# Side-chain chemistry at a nanobody interface with a DUF2958 protein

The target is a bacterial DUF2958 domain-containing protein. The site addressed here spans several β-strands and their adjoining loops, where aromatic and aliphatic side chains lie among acidic ones.

Target sequence: MQLLTKEIEKKLPKLHSQEEVSNPKIIVKFFHPLSSWTWFVVEGGIDPDGDWLFFGLVDGFEKELGYFSLKELKEIRVRGIGIERDKFFGYDHRLEEFN

Starting nanobody (VHH, 126 residues): QVQLVESGGGLVQAGGSLRLSCAVSGRTYSINYLGWFRQAPGKEREFVATIRVHGGRTLYADSVKGRFTISRDTAKNMVFLQMNSLKIEDTALYYCAVLVQLPGTRPEDPEDYDYWGQGTQVTVSS

This is the structural model for those sequences.
């Protein structure tokens, strides 16, 4: 499954552009289908190495704001199953709903 | 690929102070935590302090709370450990470390840190 689409790229605020925003809009949700692991993305951009770097809420063992890359997401496998994009999440969610 | 170089270790009398420095270079833009750990001879590596890159939240081991302070200079990619009121028990090899991968991690657990320096020795004498 394609994780990052051109539509999502256009909607992503640049990294560090929302430092004064207390409750930013979630642009895309990634998840693993066999776990509770979830990534809520609020910002992103291309890093110096040409990979996409995201900032958002990572809901794993604990909930944490931090950075994660598209390459890192694509490399995650549990029983051979990779990360998926939630096509049904929509665009009307904000970070505090899940934090 | 992150490189870490510690400095500032040495011999100090009990009750004294030292400031450790860690120069961080390479792929620094995806680092989520910068931490200090220590290892005394015959003991396992133990957590000392960590600072979260986003928001600057700090966490300290109980044995160093109130005596040690972790801080950053983001413009210079430096992390520091100010160590005050040093005790003989603080004698150890001190390591700087960075945590990059977030899911399933605990910032106080040395096994969750991805890149390590070679360490700087701190020896506290009576």
């Amino acid at each position: 499954m394609q994780l990052l689409t051109k539509e999502i790229e256009k909607k992503l605020p640049k990294l560090h552009s929302q430092e004064e925003v207390s409750n930013p809009k979630i642009i895309v949700k990634f998840f693993h289908p066999l776990s509770s692991w979830t990534w809520f993305v609020v910002e992103g951009g291309i890093d110096p190495d040409g990979d996409w770097l995201f900032f958002g809420l990572v809901d794993g063992f604990e909930k944490e704001l931090g950075y994660f890359s598209l390459k890192e997401l694509k490399e995650i496998r549990v029983r051979g199953i990779g990360i998926e994009r939630d096509k049904f999440f929509g665009y009307d969610h904000r970070l505090e709903e899940f934090n | 690929q992150v490189q870490l170089v510690e400095s500032g270790g040495g011999l100090v009398q009990a009750g004294g102070s030292l400031r450790l420095s860690c120069a961080v270079s390479g792929r620094t833009y995806s680092i989520n935590y910068l931490g200090w750990f220590r290892q005394a001879p015959g003991k396992e590596r133990e957590f000392v302090a960590t600072i979260r890159v986003h928001g600057g939240r700090t966490l300290y081991a109980d044995s160093v709370k109130g005596r040690f302070t972790i801080s950053r200079d983001t413009a210079k990619n430096m992390v520091f450990l100010q160590m005050n009121s040093l005790k003989i028990e603080d004698t150890a090899l001190y390591y700087c470390a960075v945590l990059v991968q977030l899911p399933g991690t605990r910032p106080e657990d040395p096994e969750d840190y991805d890149y390590w320096g070679q360490g700087t020795q701190v020896t506290v004498s009576s």

Residues are numbered sequentially along each chain, without an antibody numbering scheme. All structures, and the direction of every change in binding, are computed predictions that no measurement has confirmed.

In the starting model, the binder's CDR1 meets an acidic target loop: R27 forms a salt bridge with target D49, while Y29 rests on target D47 and P48 and hydrogen-bonds to D49. Binder N32 hydrogen-bonds to the backbone of target Y67, and binder Y33 to target E64. In CDR2, H54 lies against target F55 and L65. In CDR3, L102 covers target V58 and G66, and P103 meets target W37, W39 and V58. Each variant is built on, and compared with, the best design so far, called the working design.

## The CDR2 and CDR3 contacts

The first variant combines H54R in CDR2 with G104F in CDR3 and comes out ahead in the prediction. R54 keeps the histidine's contact with target F55, exchanges L65 for E19, and adds a salt bridge to E43 and a hydrogen bond to Y67. Where G104 only grazes target F61, F104 lies against both F61 and W37. Charge pairing and aromatic packing may each help, but their shares cannot be separated. Both edits enter the working design.

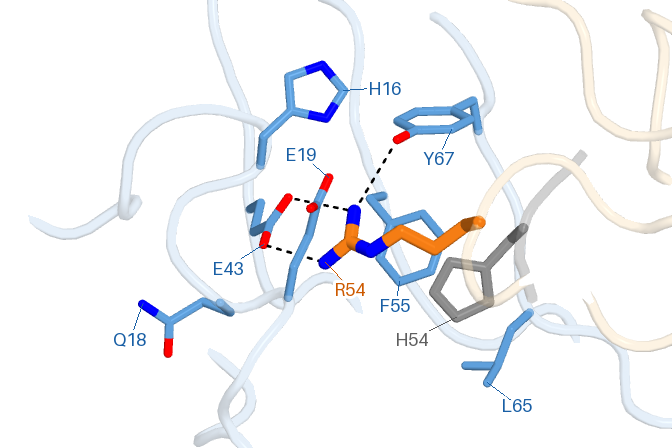
H54R beside target E19, E43, F55 and Y67, with the old side chain in gray, the new one in orange and target residues in blue. Each close-up shows one of several predicted models, with close polar atoms joined by dashes; the text follows the consensus of the predictions, so the two can differ.

L102Y, in CDR3, is disfavored by the calculation. The leucine now sits against target E64 and G66, whereas the tyrosine variant cannot be placed reliably. A large ring may fit poorly so close to the target strand, and leucine stays.

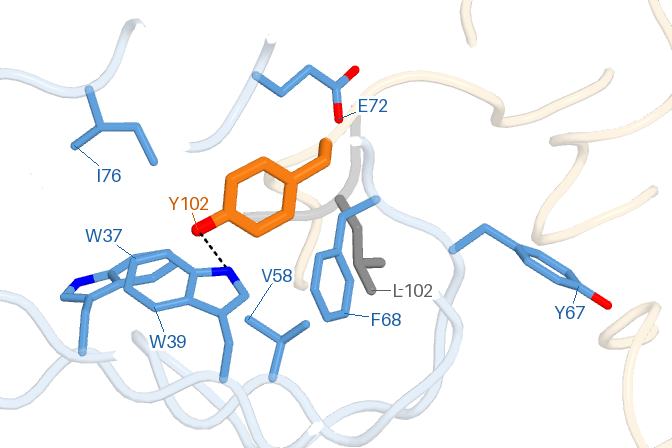
L102Y with target W37, W39, V58 and Y67.

## CDR1 and the acidic loop

With Y29R, the design falls far behind in the prediction. The tyrosine covers target D47 and P48 and bonds to D49, but no dependable arrangement emerges for arginine. A positive charge, though complementary to this loop, apparently cannot replace the ring's packing.

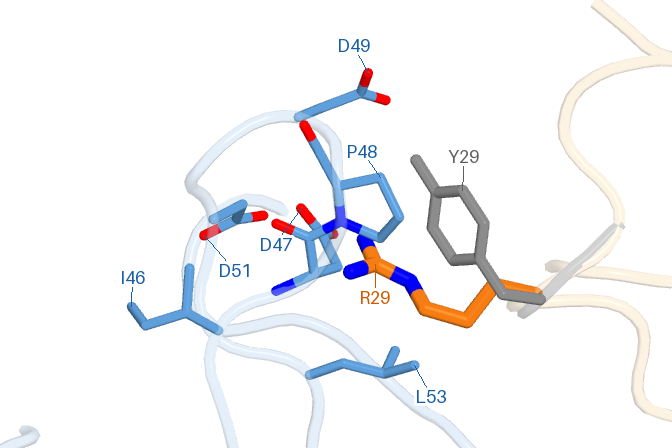
Y29R, laid onto the earlier design's pose, near target D47, P48 and D49.

The calculation strongly disfavors the pair R27N and Y29T. In the working design, R27 forms salt bridges with target D47 and D49, on the loop that Y29 also contacts. The variant's geometry is uncertain, and either the lost charge or the lost ring could be responsible.

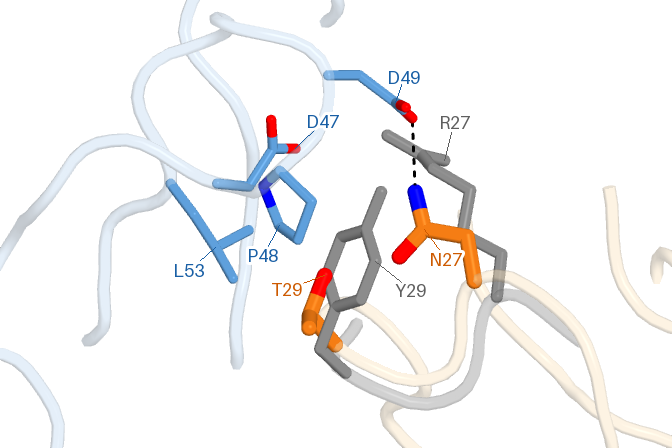
R27N and Y29T with target D47, P48, D49 and L53.

Y29F comes out about level in the prediction. Phenylalanine keeps the packing against target D47 and P48 and gives up the hydrogen bond to D49, which suggests that the ring matters more than the hydroxyl. The working design retains R27 and Y29.

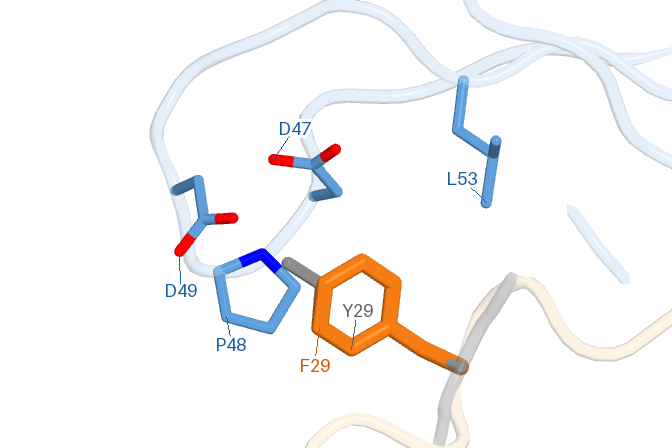
Y29F beside target D47, P48 and D49.

## The target strands and their flanks

R54S and F104L together put the design far behind in the prediction. Serine is too short to reproduce the arginine's links to target E43 and Y67, and leucine lacks the aromatic face that meets target W37 and F61. The model offers no trustworthy placement, and neither edit can be blamed alone.

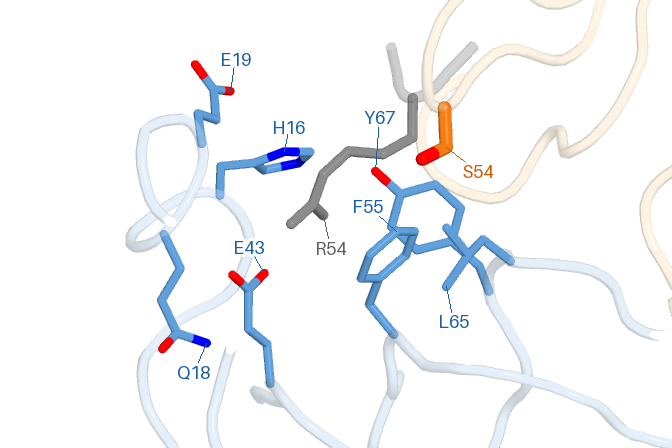
R54S among target E19, E43, F55 and Y67.

R54V on its own is also disfavored by the calculation. Its contacts are unresolved, but valine can supply neither the salt bridge to target E43 nor the hydrogen bond to Y67. This single edit indicates that R54 contributes in its own right, and the arginine is kept.

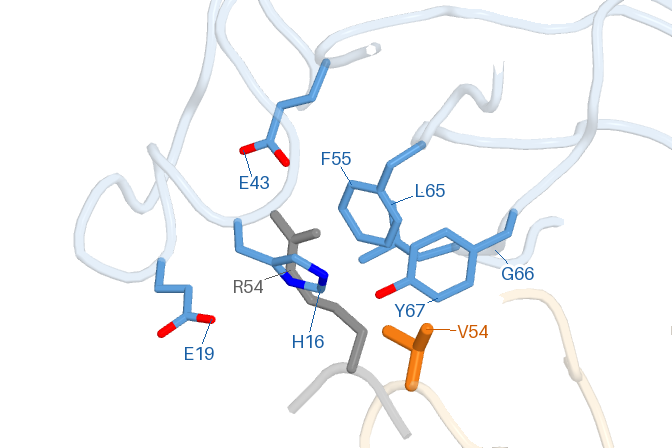
R54V with target E43, F55, L65 and Y67.

The CDR3 edit L102I comes out ahead in the prediction. Leucine contacts target E64 and G66, while isoleucine contacts V58 and G66. Its neighbors adjust: binder P103 gains target W37 and F61, and binder F104 leaves those rings for target E64. Branching nearer the backbone may seat the loop better on the strands. I102 is carried forward.

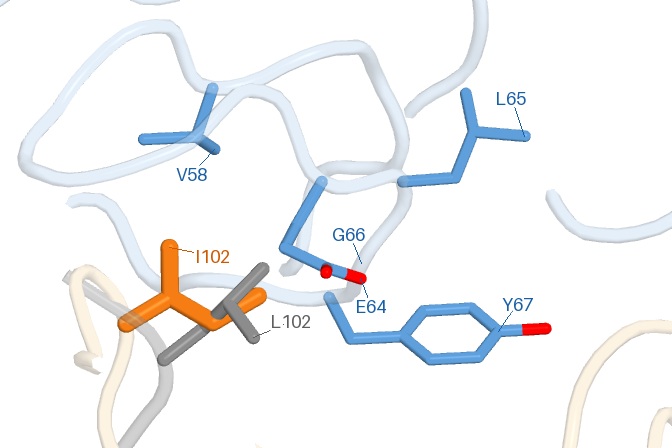
L102I beside target V58, E64, L65 and G66.

I31T, in CDR1, comes out behind in the prediction and is dropped. Both side chains merely brush target Y67, so direct contacts do not explain the result. The effect may be indirect, since binder P103 loses target F61 and binder F104 moves from target E64 to W37.

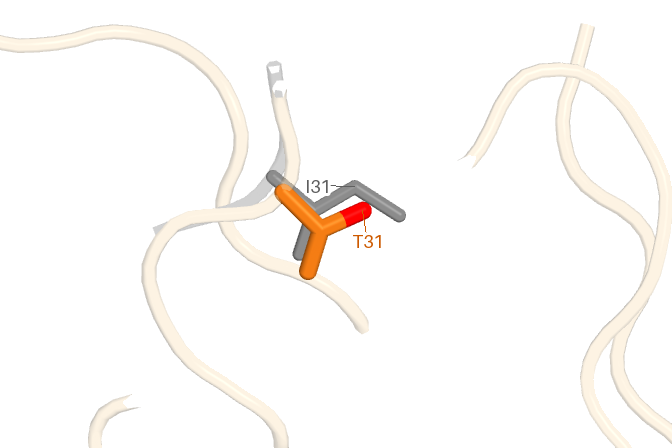
I31T, with no target residue close enough to be drawn.

## The aromatic patch and neighboring charges

The calculation disfavors P103V in CDR3. Proline nestles against target W37, V58, G60 and F61, whereas valine makes only glancing contact with W39 and V58. Binder R52 picks up target L65, and binder F104 trades target E64 for W37 and F61, apparently without compensating. A branched side chain may suit this part of the loop poorly, and the edit is set aside.

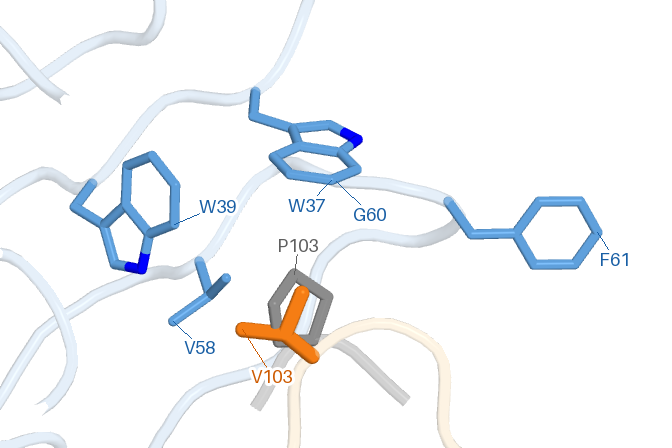
P103V among target W37, W39, V58, G60 and F61.

T105D, further along CDR3, lands far behind in the prediction and is discarded. Threonine lies at the fringe of target F61 and E62, and the aspartate variant has no well-defined placement. Repulsion from E62 is conceivable, as is the loss of a role for threonine in shaping the loop.

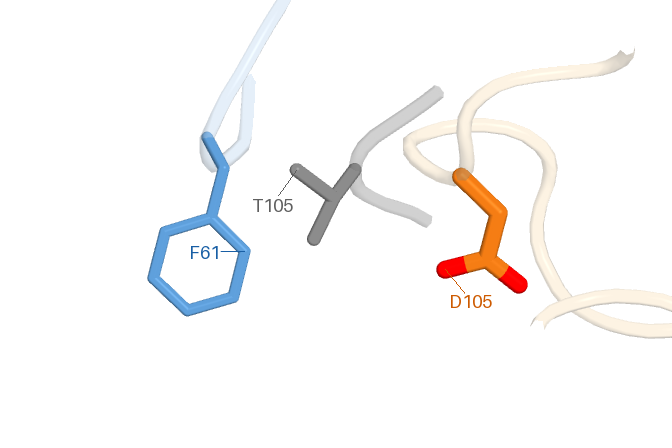
T105D near target F61.

R54K, in CDR2, is strongly disfavored by the calculation. Arginine engages target E19, E43, F55 and Y67, but the lysine variant yields no reliable complex despite keeping the charge. Taken with the valine result, this suggests a need for the reach and flat, hydrogen-bonding guanidinium group of arginine, which stays.

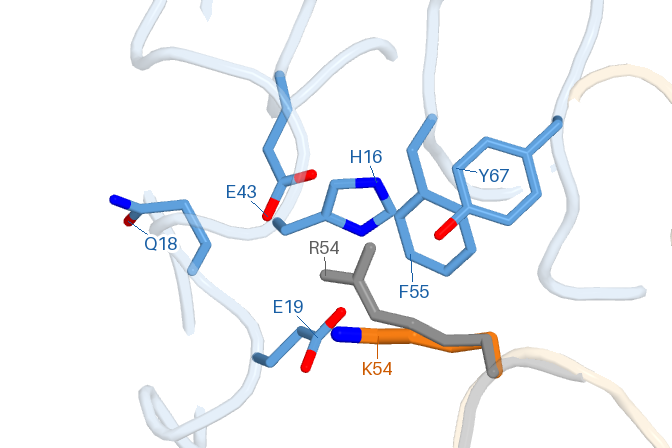
R54K, laid onto the earlier design's pose, with target E19, E43, F55 and Y67.

P103G is favored by the calculation. The proline's packing gives way to a hydrogen bond between the glycine backbone and that of target F61. Binder F104 leaves target E64 and settles against W37, W39 and G60. Glycine has the amide hydrogen that proline lacks and conformational freedom that valine lacks, which may let the loop pair with the target while F104 takes over the aromatic patch. G103 joins the working design.

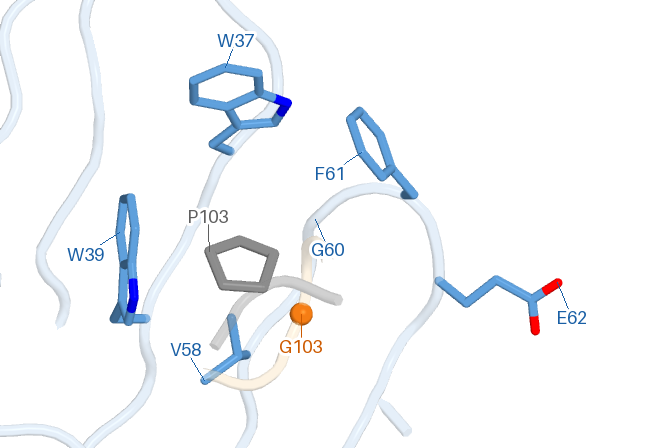
P103G with target W37, W39, G60, F61 and E62.

With T105V, the design comes out far behind in the prediction. Neither residue holds a persistent contact with the target, so the interface offers no explanation. Because valine is similar in shape and aspartate is also disfavored, the threonine hydroxyl may support the loop's conformation or solvation. T105 remains.

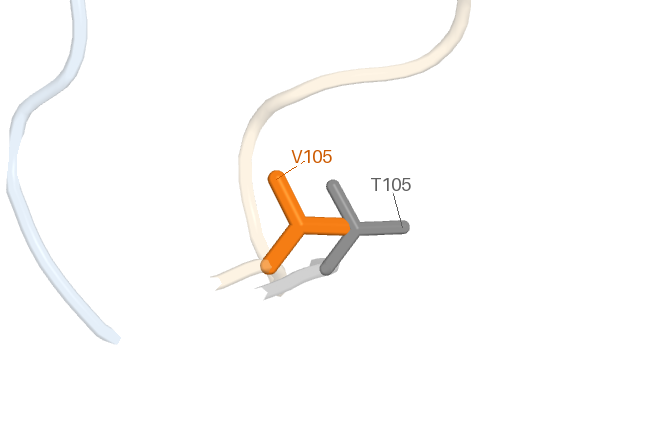
T105V, with no target residue near enough to be shown.

## Around target G66 and Y67

The CDR1 edit N32G is heavily disfavored by the calculation and is not kept. Asparagine lies along target G66 and Y67 and hydrogen-bonds to the Y67 backbone. The glycine variant cannot be positioned with confidence, plausibly because it lacks this anchor to the strand.

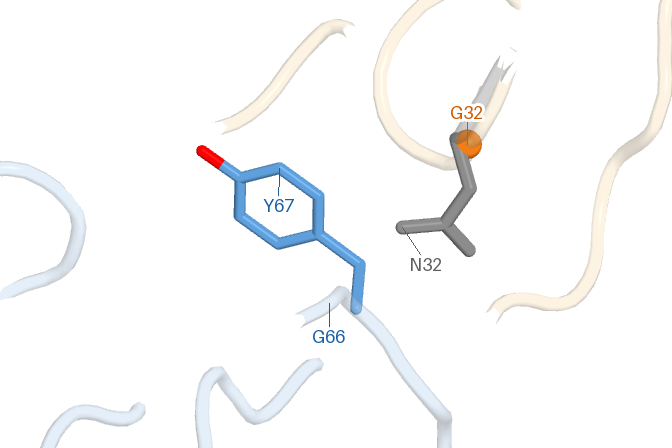
N32G, laid onto the earlier design's pose, beside target G66 and Y67.

Combining V100K and I102L in CDR3 leaves the design far behind in the prediction. Position 100 only skims target Y67 with either side chain. I102 by now spans target V58, E64, L65 and G66, of which leucine keeps just G66. Binder G103 loses its backbone bond to target F61, and binder F104 loses target G60, although binder S30 and R106 gain target L53 and F61, respectively. The poorer packing agrees with the earlier preference for isoleucine, but lysine may also contribute. Neither edit is retained.

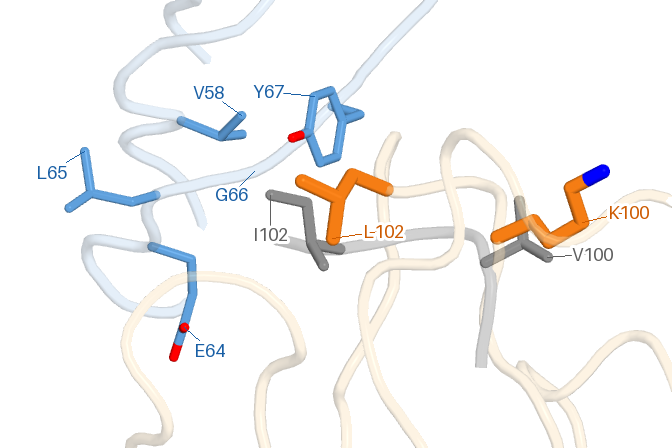
V100K and I102L with target V58, E64, L65, G66 and Y67.

V100H comes out ahead in the prediction and is adopted. Histidine, like valine, makes only marginal contact with target Y67, so the contacts leave this gain unexplained.

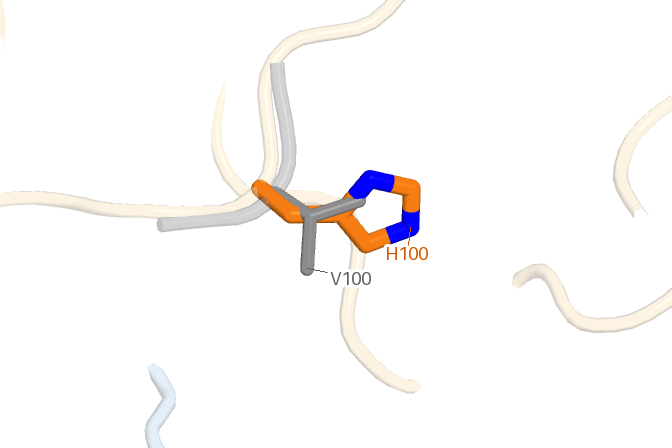
V100H, with no target residue close enough to be drawn.

## The assembled interface

The best design overall carries H54R, V100H, L102I, P103G and G104F. It comes out far ahead of the starting nanobody in the prediction, with a confidently modelled interface.

Final sequence: QVQLVESGGGLVQAGGSLRLSCAVSGRTYSINYLGWFRQAPGKEREFVATIRVRGGRTLYADSVKGRFTISRDTAKNMVFLQMNSLKIEDTALYYCAVLHQIGFTRPEDPEDYDYWGQGTQVTVSS

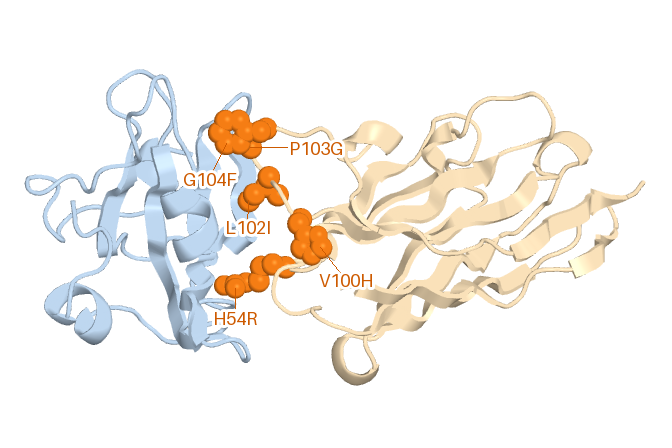
The whole final complex, with the target in pale blue, the binder in pale orange and side chains that differ from the start as orange spheres.

The predictions favor a binder that combines polar anchors with close hydrophobic packing. In CDR1, they favor an aromatic ring at position 29, tyrosine or phenylalanine, against target D47 and P48, and asparagine at 32 to reach the target Y67 backbone. Binder R27 and Y33 keep their contacts with target D49 and E64, though neither is tested alone. In CDR2, they favor arginine at 54, which in the final model forms salt bridges with target E19 and E43 and hydrogen-bonds to Y67.

In CDR3, the preferred arrangement is isoleucine at 102 on the target strands, glycine at 103 pairing with the backbone of target F61 and E62, and phenylalanine at 104 against target W37, W39, G60 and F61. Binder I31, H100 and T105 are favored over the alternatives tried despite little direct contact, so peripheral positions should not be assumed free to vary.

The calculations argue against removing the ring at 29 or the side chain at 32, replacing R54 even with lysine, and placing tyrosine at 102, valine at 103, or aspartate or valine at 105. Although the site is acidic, positive charge alone is not enough in these predictions, which also appear to depend on side-chain shape and hydrogen-bond geometry.